# Editing a minibinder against a HEPN domain protein

We start with a helical minibinder of 73 residues, modelled against a HEPN domain protein from Thermoproteaceae. Every structure you will meet is computed, and so is every gain, loss and tie; none is measured.

The target sequence: MSLEVAEEYLKRAEEYLKAARTLLGEGLYNAAAVSAEIAAQLSVKALLIKLGVEPPRTHAVRTLLGVVAKYLGGEAADFAAQYRRELIILEDARSLGQYGVPGVDRERAEIAVKTAEAVVDLVKRLWSR

The starting binder: MLREEFKRYFRKALQGDLSAARKAERLLNALVESGEMSYSQASKVVVYLIASFLKKGFENPEEVDEIIDLIFQ

The two are predicted to dock like this:
């Protein structure tokens, strides 16, 4: 049951990542960045579900990675530390930049999509453990 | 005025028109900057734009009108 649900979550995460790439190329930067955040969040939640861990209800990808680190060790924590700035940009995309200039520009959308790709790659590497 | 122009483009965007989606996003940013649209409303708009993209547009015009009404009630 949890593996089946986990695989469904990861499949949906990959769909949102594919959409994020296309939306970025179409110049829909708000949608690209939000789709990227959804992809990253779903992928980390998928890994938690696979481990039998109920994912917290948070949208914060860094918090979800912190939970992963408690179960699978420091690679997730090292990733979160290494990509801290990029993960903050990704998390802020979901709120559409409410603490700064409204909306997501091209540069921040690009960072969001690349960061989501890195998160999904990390999840896939940890999946086979 | 600006809000009504946004709704026209958003309606077309929800029906799969990517050119309208780009115009709707530009107007969205302006409306949020002016305070005429809340961040909560803007977030819902963007989520529905993604949903529309994934399904290549909402086919039912009544559903489109309901989405718009829900966001701007």
């Amino acid at each position: 049951m949890s593996l089946e649900v986990a695989e469904e979550y990861l499949k949906r995460a990959e769909e949102y990542l594919k959409a994020a790439r296309t939306l970025l190329g179409e110049g829909l930067y708000n949608a690209a960045a939000v789709s990227a955040e959804i992809a990253a969040q779903l992928s980390v939640k998928a890994l938690l579900i696979k481990l039998g861990v109920e994912p917290p209800r948070t949208h914060a990808v860094r918090t979800l990675l912190g939970v992963v680190a408690k179960y699978l060790g420091g690679e997730a924590a090292d990733f979160a530390a290494q990509y801290r700035r990029e993960l903050i940009i990704l998390e802020d995309a979901r709120s559409l930049g409410q603490y700064g200039v409204p909306g997501v520009d091209r540069e921040r959308a690009e960072i969001a999509v690349k960061t989501a790709e890195a998160v999904v790659d990390l999840v896939k590497r940890l999946w086979s453990r | 005025m600006l809000r009504e122009e946004f709704k026209r483009y958003f309606r077309k965007a929800l029906q799969g028109d990517l050119s309208a989606a780009r115009k709707a996003e530009r107007l969205l940013n302006a409306l949020v900057e002016s305070g005429e649209m809340s961040y909560s409303q803007a977030s819902k708009v963007v989520v529905y734009l993604i949903a529309s993209f994934l399904k290549k547009g909402f086919e039912n015009p009544e559903e489109v009108d309901e989405i718009i009404d829900l966001i701007f009630q």

The binder sits on two of its helices. On helix 2, R22 forms a salt bridge with target E26, and E25 hydrogen-bonds to the backbone of target Y29, N30 and A31. On helix 3, V46, I50, F53 and L54 cover a largely nonpolar patch that includes target Y16, A19, L23, A31 and V34, while Y39 rests on the target loop from L96 to Q98.

Each step edits the binder and is compared with the best design so far.

## A21→L/L28→Y/Y39→D/F53→L

This first variant scores far below the start. It has no reliable pose, so we can only reason from the old contacts. Binder A21 lay against target L28, where leucine may be too big, and Y39 and F53 both give up rings that covered target surface.

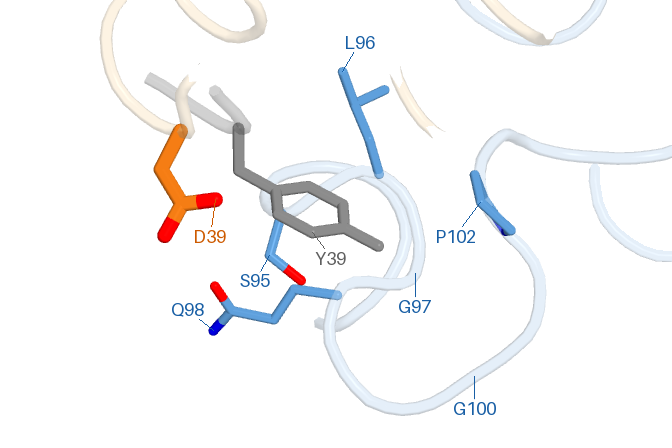
Y39→D laid onto the earlier pose near target L96, G97 and Q98, with the old side chain gray, the new one orange and target residues blue. The close-ups each come from a single predicted structure, whose polar contacts are dashed; the text goes by what most predictions agree on, which may be fewer bonds.

## Y39→N/S43→Y/V46→H

The calculation disfavors this combination. Yet it adds hydrogen bonds: binder N39 to the backbone of target L96, Y43 to target R94, and H46 to target N30. Perhaps they fail to repay the loss of the Y39 ring from the loop, or the cost of putting polar histidine against target A31 and V34.

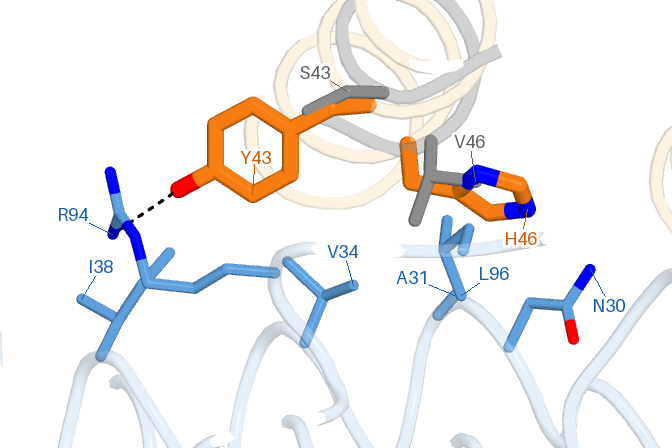
V46→H and S43→Y beside target N30, V34 and R94.

## A21→D/Y39→N

Here the design is far inferior by the score, and its placement becomes uncertain. Binder N39 was compatible with a pose a moment ago, so suspicion falls on D21, which would press a charge against the nonpolar target L28.

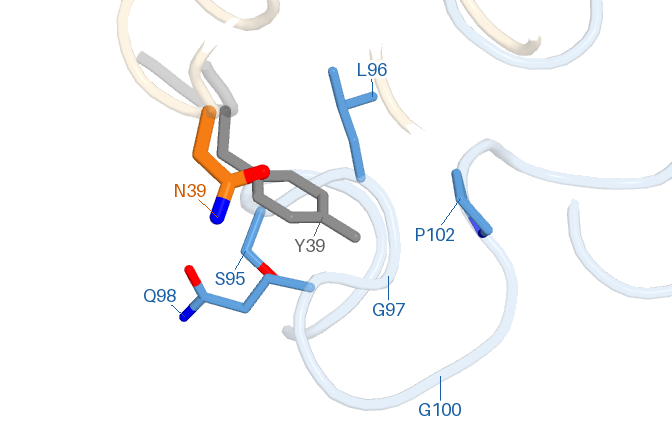
Y39→N laid onto the earlier pose, near target S95 through Q98.

## E25→S/L28→E

These edits are predicted to destabilize the complex greatly. Binder L28 only grazed target N30, but E25 was bonded to the backbone of target Y29 through A31. Serine loses those bonds and the binder shifts. A carboxylate suits exposed backbone NH groups at the start of a helix, and serine is probably too short to stand in.

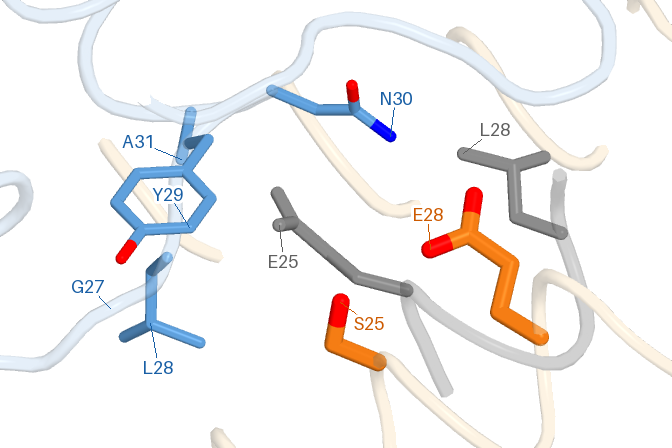
E25→S and L28→E by target L28, Y29, N30 and A31.

## L18→M/R22→I/I50→M/F53→R

The result falls far below the start, with no trustworthy pose. Isoleucine cannot reproduce the salt bridge from binder R22 to target E26, and R53 brings a charge where a ring lay on target A19 and L23. Either could hurt, as could the methionines.

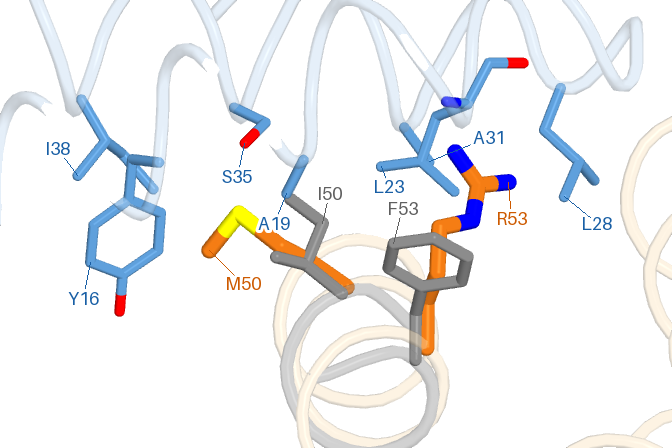
I50→M and F53→R laid onto the earlier pose near target Y16, A19 and L23.

## S52→A/F53→H

This pair scores above the start and becomes the best design so far. Binder H53 lies on target A19, T22 and L23, as phenylalanine did, and L54 now reaches target E15. A smaller, more polar ring may suit this edge of the patch. Binder A52 makes no lasting target contact, but alanine favors helices, so either edit could be responsible.

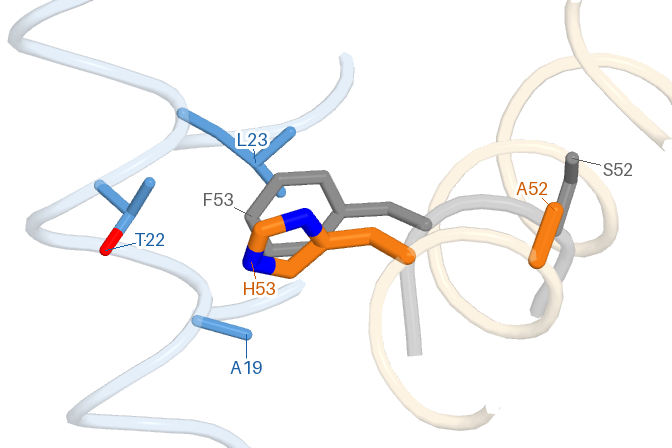
F53→H and S52→A, with target A19, T22 and L23.

## M1→S/S43→L/A51→E/D65→E

The calculation favors these edits, and we carry them all forward. Binder S43 hardly reached the target, whereas L43 leans on target R94, whose long side chain offers nonpolar surface. Binder E51 gains a hydrogen bond to target Y16, where alanine had no steady contact. These additions plausibly explain the gain, since S1 and E65 stay off the interface.

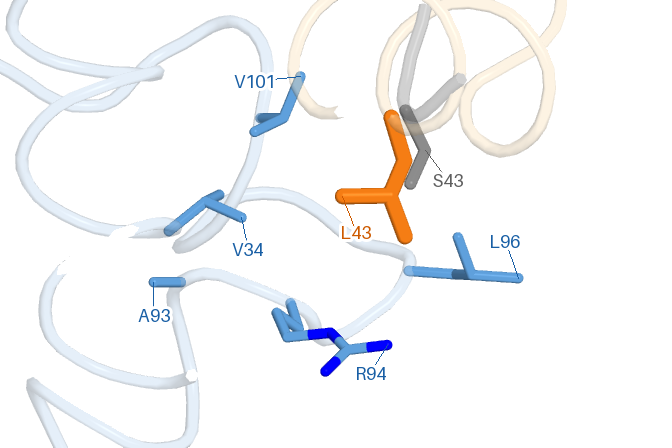
S43→L among target V34, R94, L96 and V101.

## L18→H/R22→M/I50→Q/H53→W

This variant is far inferior to the best design so far, and no dependable pose emerges. The binder loses the charge that paired with target E26, puts a polar amide at 50 against target A31 and V34, and enlarges the ring at 53. We cannot separate those costs.

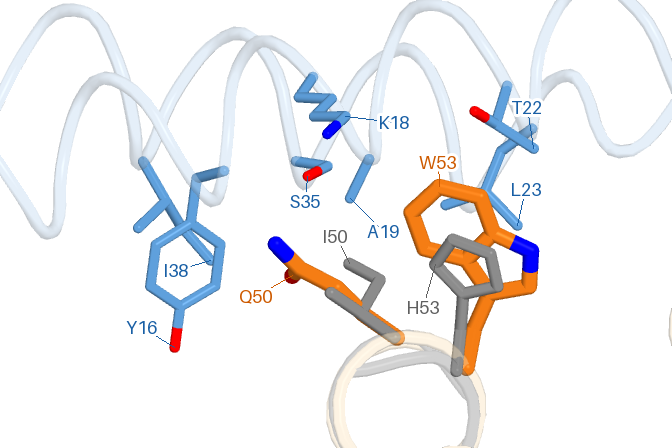
I50→Q and H53→W laid onto the earlier pose near target Y16, A19, T22 and L23.

## V47→I/E51→R/L54→Y

The score drops far below the best design so far. Binder R51 loses the hydrogen bond to target Y16, and Y54 merely brushes target E15 where leucine rested on Y16. Binder I47 finds no steady partner. All the side chains are larger, yet the grip on target Y16 loosens, a likely reason for the drop.

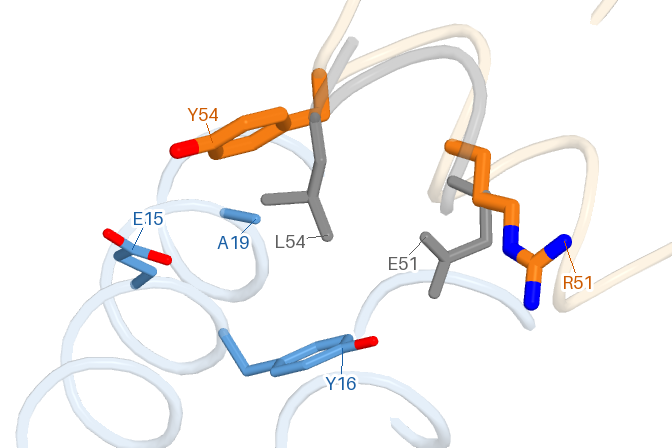
L54→Y and E51→R near target E15, Y16 and A19.

## S19→A/E33→A/S34→R/I50→V

The score is essentially unchanged, so we keep the previous design. Binder V50 holds target Y16, A31 and S35 but lets go of V34. Binder A33 meets target P102, while A19 and R34 make no steady contact. Valine branches close to the backbone, like isoleucine, which may be why it is tolerated.

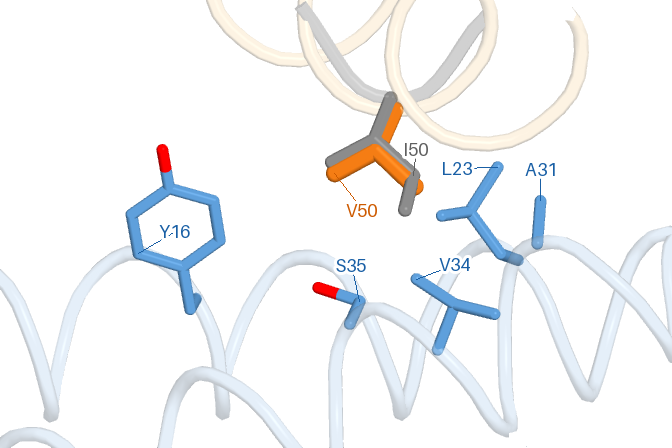
I50→V facing target Y16, A31, V34 and S35.

## A21→D/R22→K

The calculation strongly disfavors this pair and cannot place the binder with confidence. Lysine keeps the charge at binder position 22, but may not match arginine's bonds to both the side chain and backbone of target E26. With aspartate again beside target L28, though, we cannot blame lysine alone.

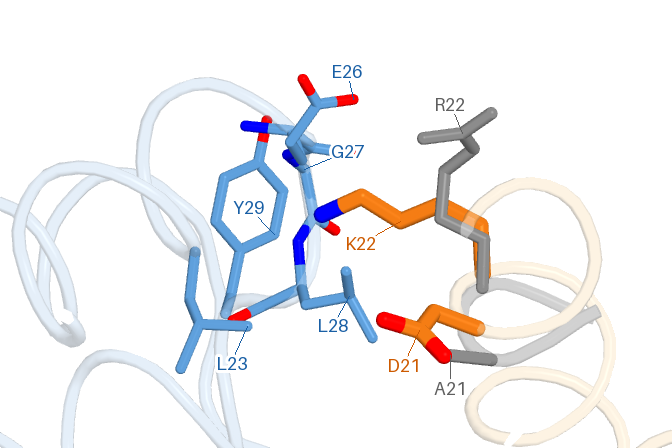
R22→K and A21→D laid onto the earlier pose by target E26 and L28.

## Y39→I/I50→L

A large destabilization is predicted. Binder I39 touches target S95 in place of L96, G97 and P102. Binder L50 keeps target Y16 and S35 but loses A31 and V34, and the salt bridge from R22 to target E26 disappears too. Leucine has isoleucine's size with different branching, so shape may matter here.

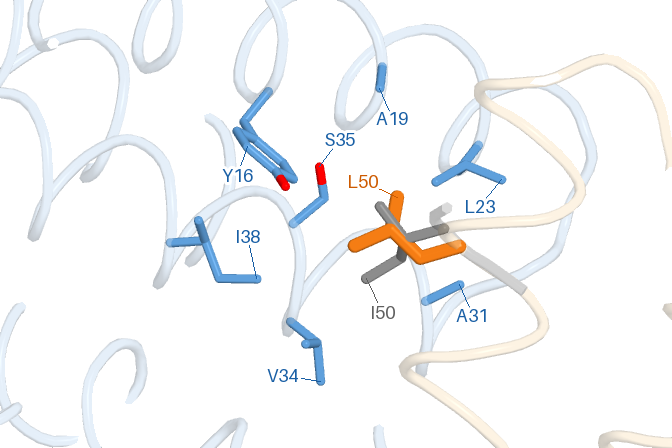
I50→L among target Y16, A31, V34 and S35.

## L28→S/V46→A/L70→F

This design is superior by the score and becomes our new reference. Binder A46 keeps target N30 and V34 while giving up A31 and V101, and S28 leaves target P102. Binder N29 now hydrogen-bonds to target N30, and E33 settles on P102. Smaller side chains might let the helices seat better, but F70, off the interface, could also contribute. The contacts leave this open.

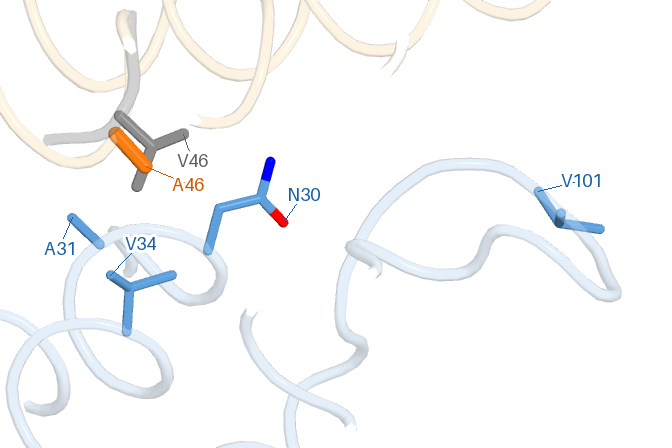
V46→A with target N30, A31, V34 and V101.

## E25→I/N29→E/A46→D/I50→L

We land far below the best design so far, without a credible pose. Isoleucine at binder position 25 has no carboxylate for the target backbone, and D46 would bury a charge beside target V34. Binder N29's bond to target N30 is also at risk, and leucine is back at 50.

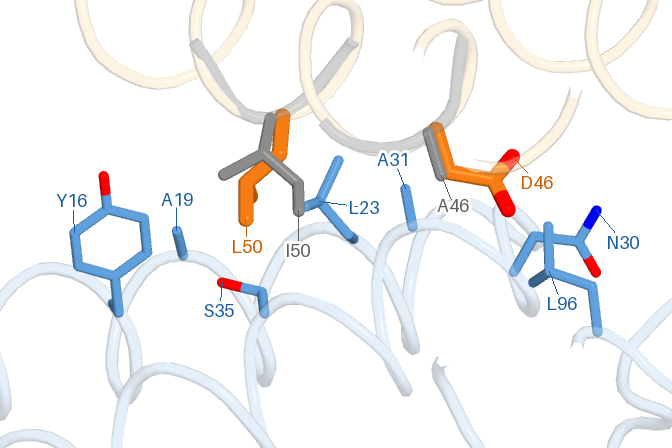
I50→L and A46→D laid onto the earlier pose near target Y16, N30 and A31.

## R22→S/E25→A

The calculation heavily disfavors these edits, and the pose is unresolved. They remove the binder's charged contacts with target E26 and the Y29 to A31 backbone together, which suggests that helix 3 cannot position the binder unaided.

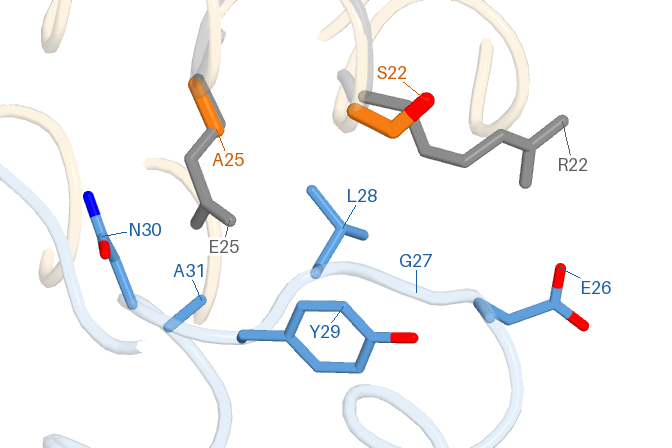
E25→A and R22→S laid onto the earlier pose along target E26 through A31.

## E33→M/Y39→S/L43→M/L49→I

This variant scores level with the best design so far and is not kept. Binder S39 retains only target Q98, but M43 reaches L96 as well as V34 and R94. Binder I49 meets target A31, and M33 stays on P102. The tyrosine is thus dispensable in this setting, perhaps because methionine covers part of its surface.

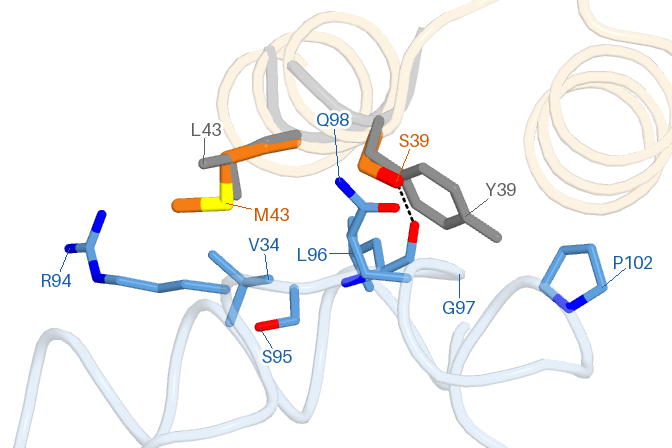
Y39→S and L43→M near target V34, R94, L96 and Q98.

## N29→Q/I50→L/H53→F/L54→A

By the score, this design is far inferior. Binder Q29 loses the bond to target N30, L50 again misses target A31 and V34, and A54 no longer reaches target Y16 or A19. Binder E51's bond to Y16 goes too. Since F53 keeps histidine's partners, the losses elsewhere seem the likelier cause.

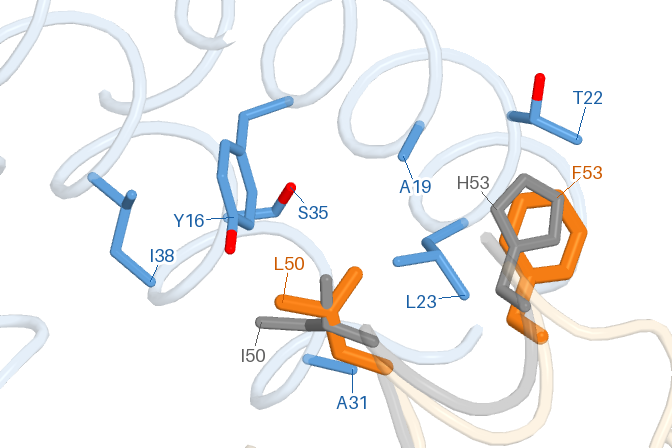
I50→L and H53→F against target Y16, A19, T22 and L23.

## L18→Y/R22→S/E25→D/H53→F

These edits are predicted to destabilize the complex substantially. Binder Y18 and S22 both lose target E26. The shorter D25 still bonds to the backbone of target Y29 and N30, but misses A31, while F53 packs as histidine did. The weakened hold of helix 2 probably explains the drop.

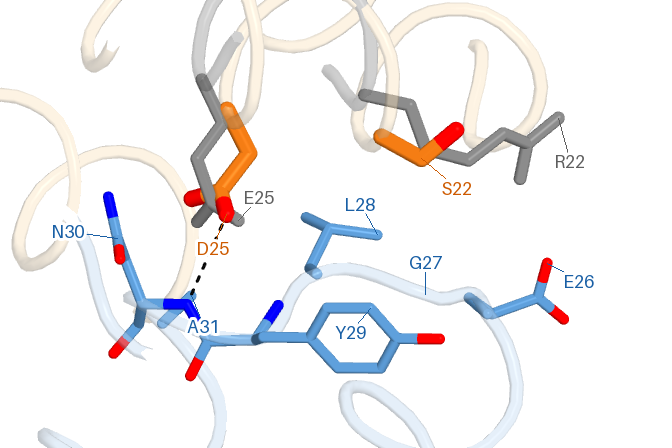
E25→D and R22→S beside target E26, Y29, N30 and A31.

## What this target wants

The best design overall combines S52→A/F53→H, M1→S/S43→L/A51→E/D65→E and L28→S/V46→A/L70→F. It scores far above the start, and its interface is predicted with confidence.

Its sequence: SLREEFKRYFRKALQGDLSAARKAERLSNALVESGEMSYSQALKVAVYLIEAHLKKGFENPEEVEEIIDFIFQ

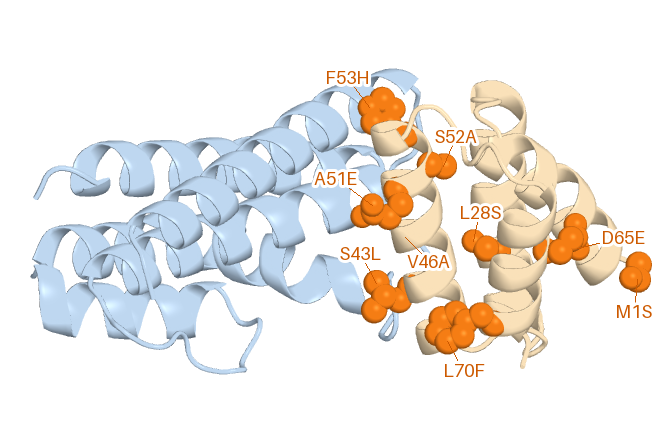
The whole final complex, with the target pale blue, the binder pale orange and side chains that differ from the start as orange spheres.

Edits always came in groups, so preferences at single positions are inferences. On binder helix 2, the predictions favor arginine at 22 for target E26 and glutamate at 25 for the backbone of target Y29 through A31. Every variant that altered either scored far lower. They also favor a small, uncharged residue at 21 against target L28, and asparagine at 29 for target N30.

On helix 3, they favor leucine or methionine at 43 along target V34 and R94, a small nonpolar residue at 46, and isoleucine at 50, with valine tolerated. Glutamate at 51 and leucine at 54 hold target Y16, and histidine at 53 covers target A19, T22 and L23.

The predictions argue against aspartate at binder positions 21 and 46, leucine at 50, and any edit that lets go of target Y16, E26 or the Y29 to A31 backbone.